Interviewer: The target is a bacterial methylmalonyl-CoA epimerase, and the binder is a nanobody, numbered sequentially rather than by an antibody scheme.

Target sequence: MVKKVDHIAIAVKDIEQATTFYKQLGLDVSAVEEVPDQKVRVAFIPIGETHIELVEPMSKDSPISAFLEKRGEGLHHICLETDQIDHTVEHLQEQGVRMIDKSPRTGSRQTRIAFVHPKANAGVLTELVEHPDDKQSH

Starting nanobody: QVQLQESGGGLVQAGGSLRLSCAASGSTLGDFVLTWYRQAPGKQREWVATMLGFGSKSYASSVEGRFTLSRDNAKNTVYLQMNSLKPEDTAVYYCNLYVDLADYWGQGTQVTVSS

Folding the sequences together gives this model.
């Protein structure tokens, strides 16, 4: 079952500029991390049990550069945490929900993830995540 | 208006390789979902692989490790590299592009793998 919003990802042209608003709200912003495999730089802004994730392209050939050119800066996806991702994905498929991932796969930090096709949620790309240390197996 | 052109199909021996292309016109590939499907004669259409505009890729278990998605933004094209081909991979391959809140389909390209 879905437990909470895990994070909201925002595509930005410049992380330093984008963090200004969050610092003015009094929020803490993580150090910028590079993710060369995905050709992006990221920063995290914890807010309660969720976080904002700012994503900036490292280079002009980054997929985020193409996104920014087409859509501009803004919301990229939302991520919802479930404690039973296999059941959640199977149930959504049984209900006829259009899925990008037909079964969960490995995400970052040993998570398991699955993407829901944006047509299922008003054009919003939705990620499902299960964290490894919060699993209820029974 | 958005149009898709698949190419790269053909006849290949088992164990061989082909690279399929799905080229889009009428929209740029920046915020999209591109999905490859295949359909063998007398069979239901089968999901093969999906690429998100953000770079995430997923594969059906029957092709994982053998098929690889890539993209060329300058050519507005997504590729499906198919290695270690088996006769079971014989099918018409279709690309579907979800962009600007709508689905678009190509006409398909035939892949035939002989033993």
């Amino acid at each position: 079952m879905v437990k909470k919003v895990d994070h909201i990802a925002i595509a930005v042209k410049d992380i330093e500029q984008a963090t200004t608003f969050y610092k003015q709200l009094g929020l803490d912003v993580s150090a910028v991390e590079e993710v060369p495999d995905q050709k992006v730089r990221v920063a995290f802004i914890p807010i309660g049990e969720t976080h904002i994730e700012l994503v900036e392209p490292m280079s002009k050939d980054s997929p985020i550069s193409a996104f920014l050119e087409k859509r501009g800066e803004g919301l990229h996806h939302i991520c919802l945490e479930t404690d039973q991702i296999d059941h959640t994905v199977e149930h959504l498929q049984e209900q006829g929900v259009r899925m990008i991932d037909k079964s969960p796969r490995t995400g970052s930090r040993q998570t398991r993830i699955a993407f829901v096709h944006p047509k299922a949620n008003a054009g919003v790309l939705t990620e499902l995540v299960e964290h490894p240390d919060d699993k209820q197996s029974h | 208006q958005v149009q898709l052109q698949e190419s790269g199909g053909g006849l290949v021996q088992a164990g061989g390789s082909l690279r399929l292309s799905c080229a889009a016109s009428g929209s740029t590939l920046g915020d999209f979902v591109l999905t490859w499907y295949r359909q063998a004669p007398g069979k239901q259409r089968e999901w093969v692989a999906t690429m998100l505009g953000f770079g995430s890729k997923s594969y059906a278990s029957s092709v994982e490790g053998r098929f690889t998605l890539s993209r060329d933004n300058a050519k507005n094209t997504v590729y499906l590299q198919m290695n270690s081909l088996k006769p079971e991979d014989t099918a018409v391959y279709y690309c579907n592009l979800y962009v600007d809140l709508a689905d678009y389909w190509g006409q398909g390209t035939q892949v035939t793998v002989s033993s």

What does the site look like?

Designer: The target offers hydrophobic surface at Phe67, Ile100, Phe115, Pro118 and Leu125, alongside positive charges at Lys70, Arg71, Arg98, Arg105 and Lys119. All three CDR loops of the nanobody take part. Every structure and outcome here is computed by a prediction model, not measured. Each mutant is compared with the reference, meaning the best design so far.

Interviewer: What happens when the binder changes glycine 53 to phenylalanine and lysine 57 to threonine?

Designer: The modelled interface improves, and this mutant becomes the reference. In CDR2, Gly53 only grazes target Pro63, whereas Phe53 rests against target Phe67, His76 and Leu125. Binder Thr57 makes a backbone hydrogen bond to target Arg105, which the lysine hardly reaches. The ring plausibly covers exposed hydrophobic surface, but either change could be responsible.

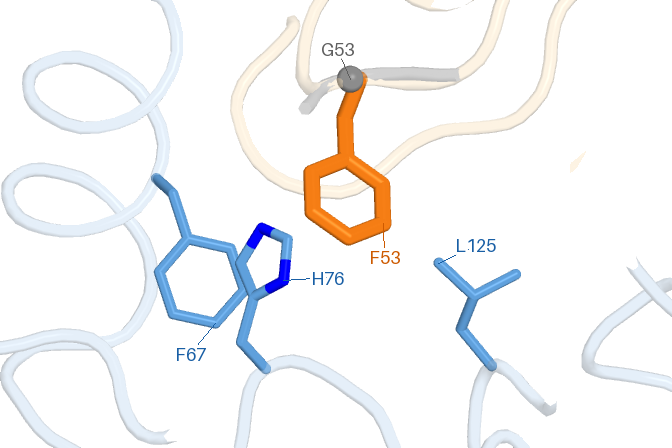
Glycine 53 to phenylalanine, with the old residue gray, the new one orange, and target Phe67, His76 and Leu125 blue. The close-ups each come from a single predicted structure, whose polar contacts are dashed; the description keeps to bonds found in a majority of the models.

Interviewer: And glycine 30 to valine with tyrosine 98 to valine?

Designer: That pair is predicted to be severely damaging. In the reference, Gly30 of CDR1 skims target Ala66, Phe67 and Lys70, while Tyr98 of CDR3 lies against target His117, Pro118 and Lys119. The mutant cannot be placed reliably on the target, so added crowding and lost packing are only possible explanations.

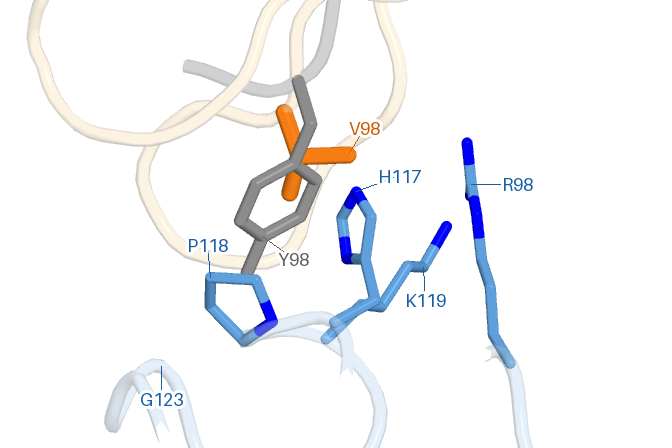
Tyrosine 98 to valine, with target His117, Pro118 and Lys119.

Interviewer: What about serine 58 to threonine and asparagine 96 to aspartate?

Designer: Together they are predicted to be beneficial, and both are kept. Binder position 58, in CDR2, trades a hydrogen bond with target Asp101 for packing against target Ile100. In CDR3, position 96 turns its hydrogen bond with target Arg98 into a salt bridge. The extra methyl and the negative charge each suit their neighbours, though their contributions cannot be separated.

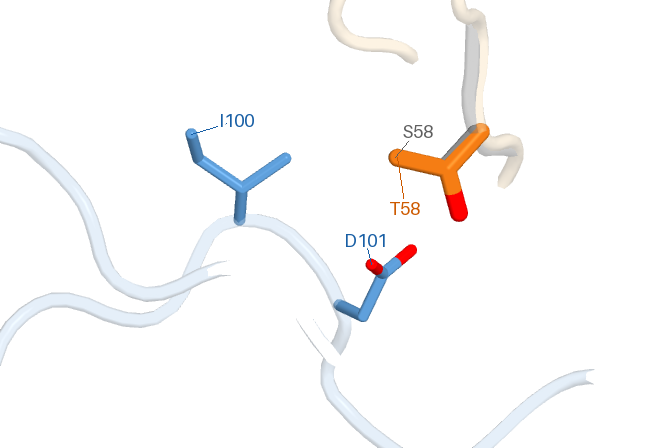
Serine 58 to threonine, beside target Ile100 and Asp101.

Interviewer: How does aspartate 31 to phenylalanine fare?

Designer: It is predicted to be neutral, so the reference stays. Asp31 in CDR1 touches target Phe67 and forms salt bridges with target Lys70 and Arg71. The ring instead packs against target Phe67, Arg71 and Pro118, and binder Thr28 loses its backbone hydrogen bond to Lys70. New hydrophobic contact may offset the lost polar interactions.

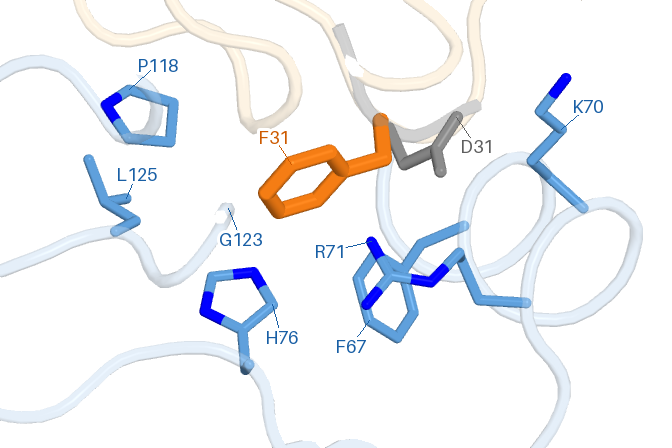
Aspartate 31 to phenylalanine, among target Phe67, Lys70, Arg71 and Pro118.

Interviewer: And tyrosine 98 to asparagine?

Designer: The mutant ranks far lower. It has no trustworthy bound arrangement, so there are no new contacts to describe. Because this is a single change, it does show that the model depends on binder Tyr98. A small polar amide probably cannot replace a broad ring against target His117, Pro118 and Lys119.

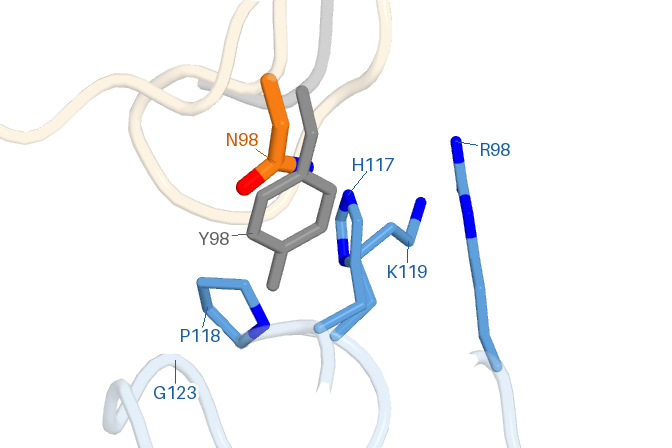
Tyrosine 98 to asparagine, near target His117, Pro118 and Lys119.

Interviewer: What of threonine 28 to aspartate with phenylalanine 53 to glutamate?

Designer: The modelled interface deteriorates sharply, and the nanobody's placement becomes uncertain. In the reference, Thr28 of CDR1 has a backbone hydrogen bond to target Lys70, and binder Phe53 sits among target Phe67, His76 and Leu125. Burying a carboxylate in that largely hydrophobic spot is likely costly, although the change at 28 may contribute.

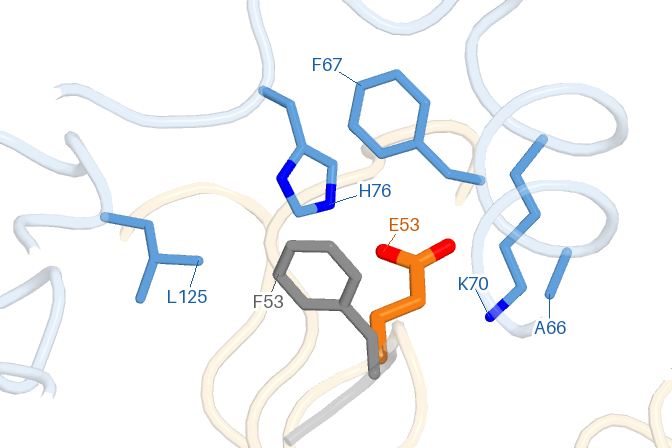
Phenylalanine 53 to glutamate, with target Phe67, His76 and Leu125.

Interviewer: Suppose the only change is glycine 30 to phenylalanine.

Designer: That is predicted to be strongly deleterious, and no dependable complex emerges. Binder Gly30 makes very little contact with target Ala66, Phe67 and Lys70, but that need not mean there is spare room. The loop may need glycine's small size or backbone freedom, which would also fit the earlier mutant containing valine here.

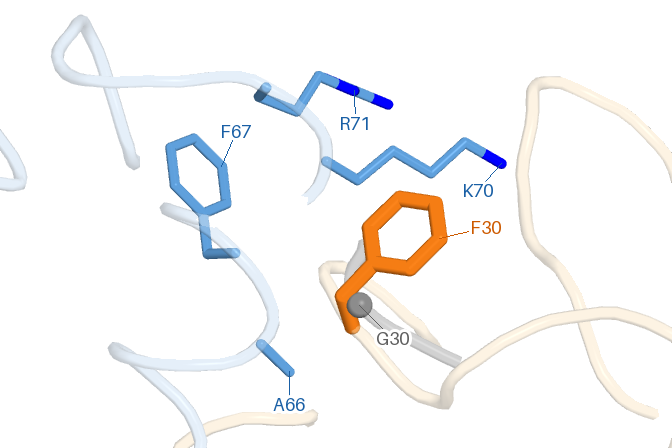
Glycine 30 to phenylalanine, beside target Ala66, Phe67 and Lys70.

Interviewer: How about valine 33 to isoleucine and phenylalanine 53 to tryptophan?

Designer: This mutant is predicted to bind more weakly. Ile33 in CDR1 keeps valine's contacts with target Ile100, His117 and Pro118. Binder Trp53 keeps phenylalanine's partners and adds a hydrogen bond to target His76, while binder Thr58 loses target Ile100. Those contacts hardly explain the result; perhaps the larger side chains fit less comfortably.

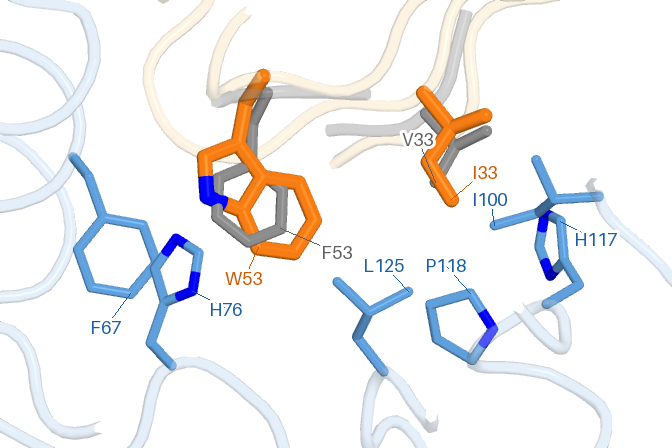
Phenylalanine 53 to tryptophan and valine 33 to isoleucine, with target Phe67, His76, Ile100 and Pro118.

Interviewer: What does leucine 52 to isoleucine do?

Designer: It is predicted to be advantageous and joins the reference. Leu52 in CDR2 contacts target Ile100 and Phe115. Isoleucine keeps both and also reaches target Leu125, although binder Thr58 slips off Ile100. The two side chains are the same size, so moving the branch point presumably gives a better match to this surface.

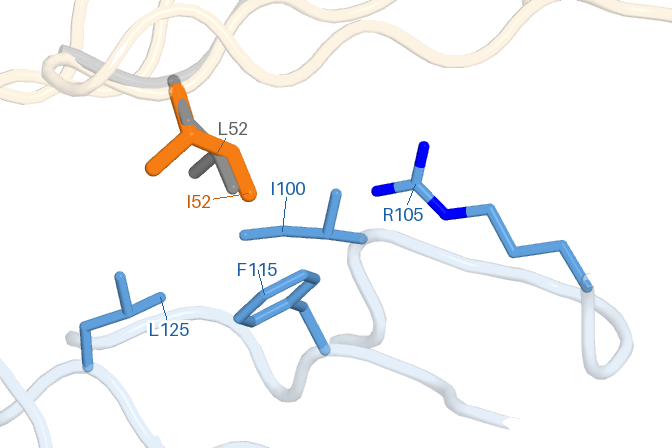
Leucine 52 to isoleucine, among target Ile100, Phe115 and Leu125.

Interviewer: And phenylalanine 53 to alanine?

Designer: The mutant ranks lower. Alanine gives up the ring's packing against target Phe67, His76 and Leu125 and merely brushes target Pro63. Neighbouring contacts shift: binder Gly30 gains a backbone hydrogen bond with Phe67, but binder Asp31 loses its salt bridge to target Lys70, and binder Phe54 trades target Phe115 for Ile64. The gains apparently cannot make up for the missing ring.

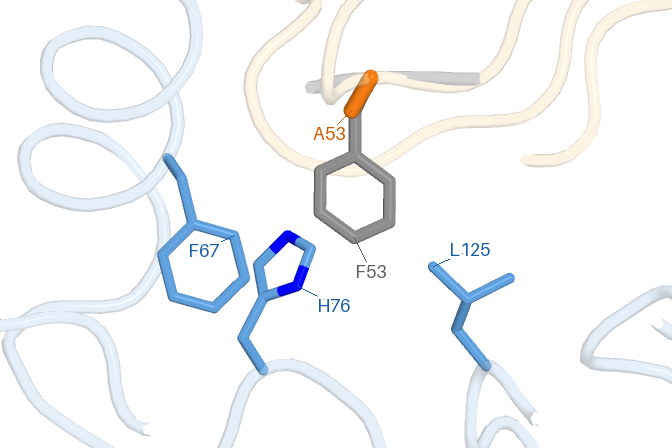
Phenylalanine 53 to alanine, with target Phe67, His76 and Leu125.

Interviewer: What comes of aspartate 31 to phenylalanine plus phenylalanine 54 to tyrosine?

Designer: The pair is predicted to bind much more weakly. Binder Phe31 again exchanges salt bridges for packing, and binder Thr28 loses its bond to target Lys70. Tyr54 in CDR2 touches target His76, Phe115 and Leu125, just as phenylalanine does. Since Phe31 alone is neutral in an earlier reference, suspicion falls on the added hydroxyl near hydrophobic surface, though the contacts reveal no such penalty.

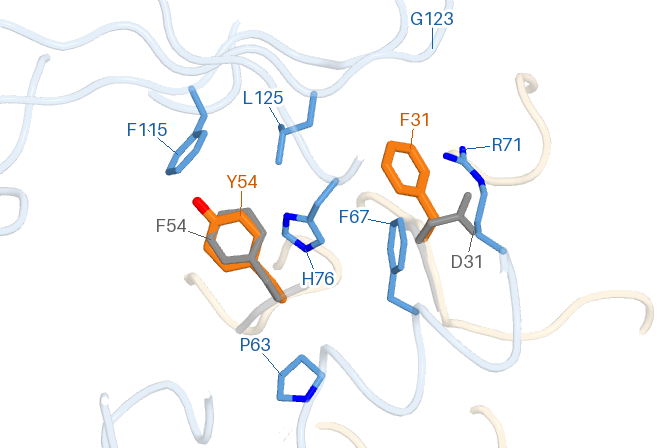
Aspartate 31 to phenylalanine and phenylalanine 54 to tyrosine, with target Phe67, Arg71, His76 and Phe115.

Interviewer: And glycine 55 to aspartate?

Designer: The modelled interface improves, making this the reference. Gly55 in CDR2 scarcely meets target Pro63, whereas aspartate packs against it. Meanwhile, the binder's framework Arg71 leaves Pro63, and binder Ile52 loses target Leu125. The new packing may help, as may negative charge near a basic site, but Asp55 forms no salt bridge with the target.

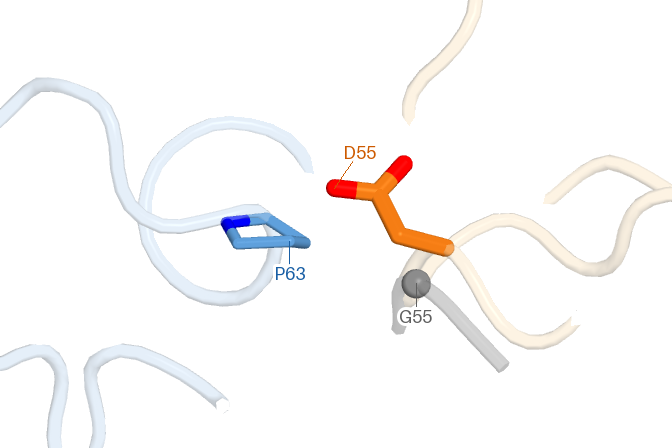
Glycine 55 to aspartate, beside target Pro63.

Interviewer: On this reference, what does aspartate 31 to phenylalanine do?

Designer: It is predicted to be tolerated, with no real gain, and is not kept. The salt bridges to target Lys70 and Arg71 disappear, along with binder Thr28's backbone bond, while the ring lies against target Phe67, Arg71 and Pro118. This position seems able to use either charge pairing or aromatic packing.

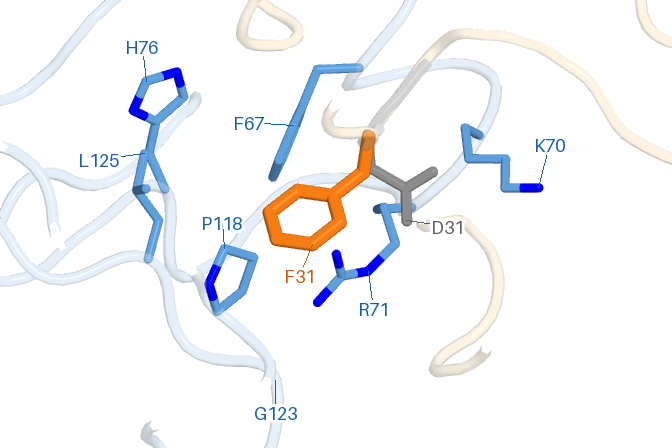
Aspartate 31 to phenylalanine, with target Phe67, Lys70, Arg71 and Pro118.

Interviewer: What about isoleucine 52 to leucine with tyrosine 98 to glycine?

Designer: That mutant ranks much lower, and the model finds no convincing way to seat it. Leucine undoes an earlier gain beside target Ile100 and Phe115, while glycine removes the ring facing target His117, Pro118 and Lys119. Given the asparagine result, losing the tyrosine is probably the larger problem.

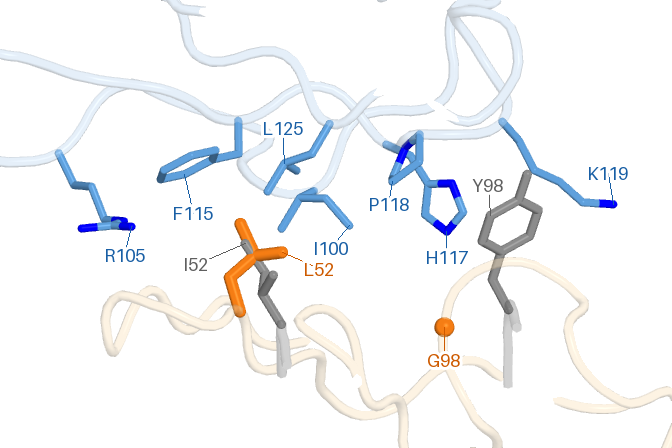
Isoleucine 52 to leucine and tyrosine 98 to glycine, with target Ile100, Phe115, His117 and Pro118.

Interviewer: And tyrosine 98 to threonine with leucine 101 to methionine?

Designer: These CDR3 changes are predicted to be highly damaging. Binder Thr98 hydrogen bonds to target Arg98 and His117 and still touches Lys119, but loses Pro118. Binder Met101 packs against target Lys119, Ala122 and Gly123, where leucine makes only glancing contact. Elsewhere, binder Asp96 loses its salt bridge, and binder Trp47 and Thr50 lose target Lys102 and Ile100, respectively. The new contacts seem a poor exchange for these.

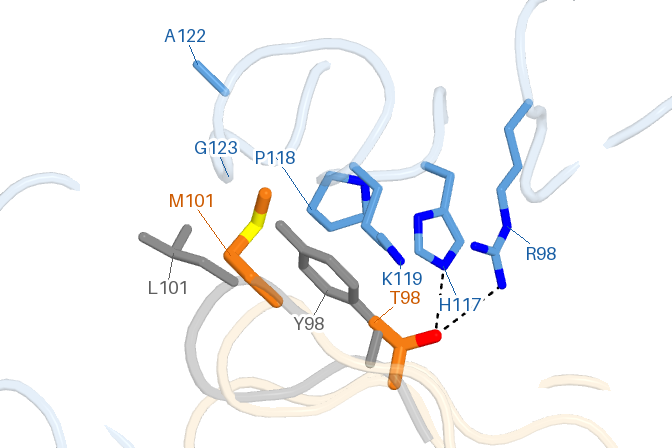
Tyrosine 98 to threonine and leucine 101 to methionine, with target Arg98, His117, Lys119 and Ala122.

Interviewer: How do phenylalanine 53 to tryptophan and serine 56 to proline fare?

Designer: The modelled interface deteriorates greatly. Binder Trp53 again keeps the ring's contacts and bonds to target His76. Proline, in CDR2, removes serine's hydrogen bond to target Arg105. Binder Thr57 also loses its backbone bond to that arginine, and binder Thr50 comes away from target Ile100. Proline may distort the loop, though tryptophan could share the blame.

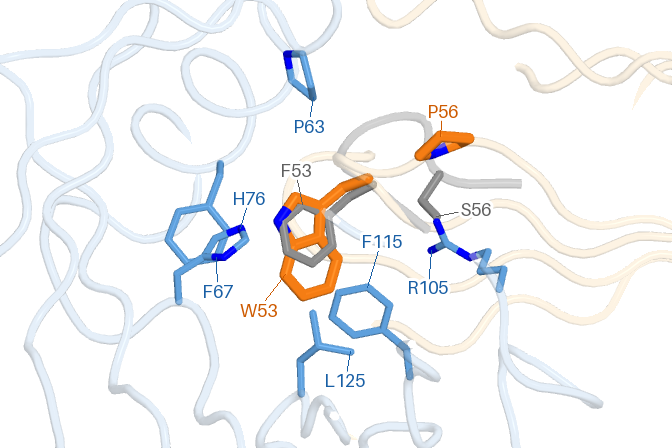
Phenylalanine 53 to tryptophan and serine 56 to proline, with target Phe67, His76 and Arg105.

Interviewer: And aspartate 31 to arginine?

Designer: It is predicted to be deleterious. Arginine touches target Phe67 and Leu75 and bonds to the latter's backbone, but forfeits the salt bridges with target Lys70 and Arg71. Binder Ser27 and Thr28 lose their hydrogen bonds to Lys70, with Thr28 bonding to target Arg71 instead, and binder Phe53 loses Phe67. Repulsion between like charges plausibly rearranges CDR1.

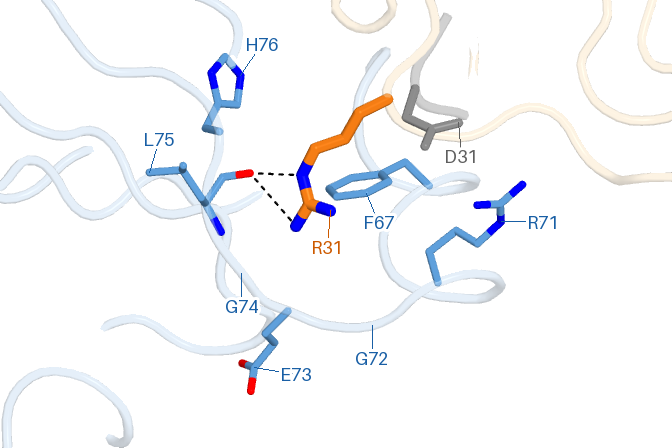
Aspartate 31 to arginine, near target Phe67, Arg71 and Leu75.

Interviewer: Which design ranks highest overall?

Designer: The one carrying leucine 52 to isoleucine, glycine 53 to phenylalanine, glycine 55 to aspartate, lysine 57 to threonine, serine 58 to threonine and asparagine 96 to aspartate. It ranks far higher than the start, and its interface is predicted with confidence.

Its sequence: QVQLQESGGGLVQAGGSLRLSCAASGSTLGDFVLTWYRQAPGKQREWVATMIFFDSTTYASSVEGRFTLSRDNAKNTVYLQMNSLKPEDTAVYYCDLYVDLADYWGQGTQVTVSS

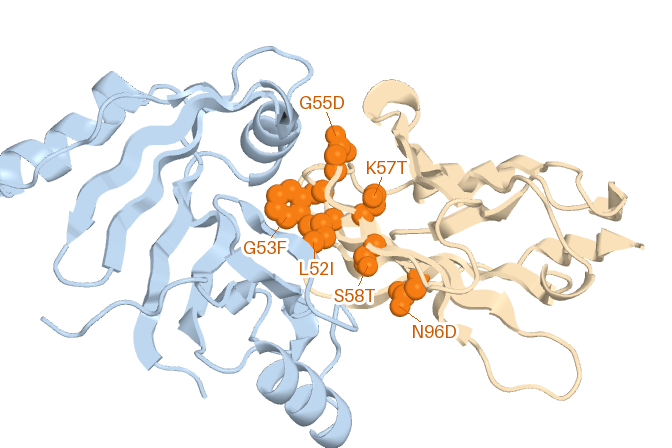
The final complex, with the target pale blue, the binder pale orange and side chains that differ from the start as orange spheres.

Interviewer: So what does this target want from a binder?

Designer: The predictions favor a closely fitted hydrophobic CDR2, with binder Ile52, Phe53 and Phe54 covering target Phe67, His76, Ile100, Phe115 and Leu125. They also favor binder Tyr98 against target His117, Pro118 and Lys119, and glycine at binder position 30.

Around that core, they favor acids facing the target's positive charges: binder Asp31 and Asp100 toward Lys70, and binder Asp96 and Asp103 toward Arg98, although phenylalanine is tolerated at 31. Binder Asp55 rests on target Pro63, and binder Ser56 and Thr57 supply hydrogen bonds to target Arg105.

On the binder, the predictions argue against shrinking 53 or 98, adding bulk at 30 and placing positive charge at 31. Glutamate or tryptophan at 53, tyrosine at 54 and proline at 56 also look unfavorable, though each appears only alongside another change.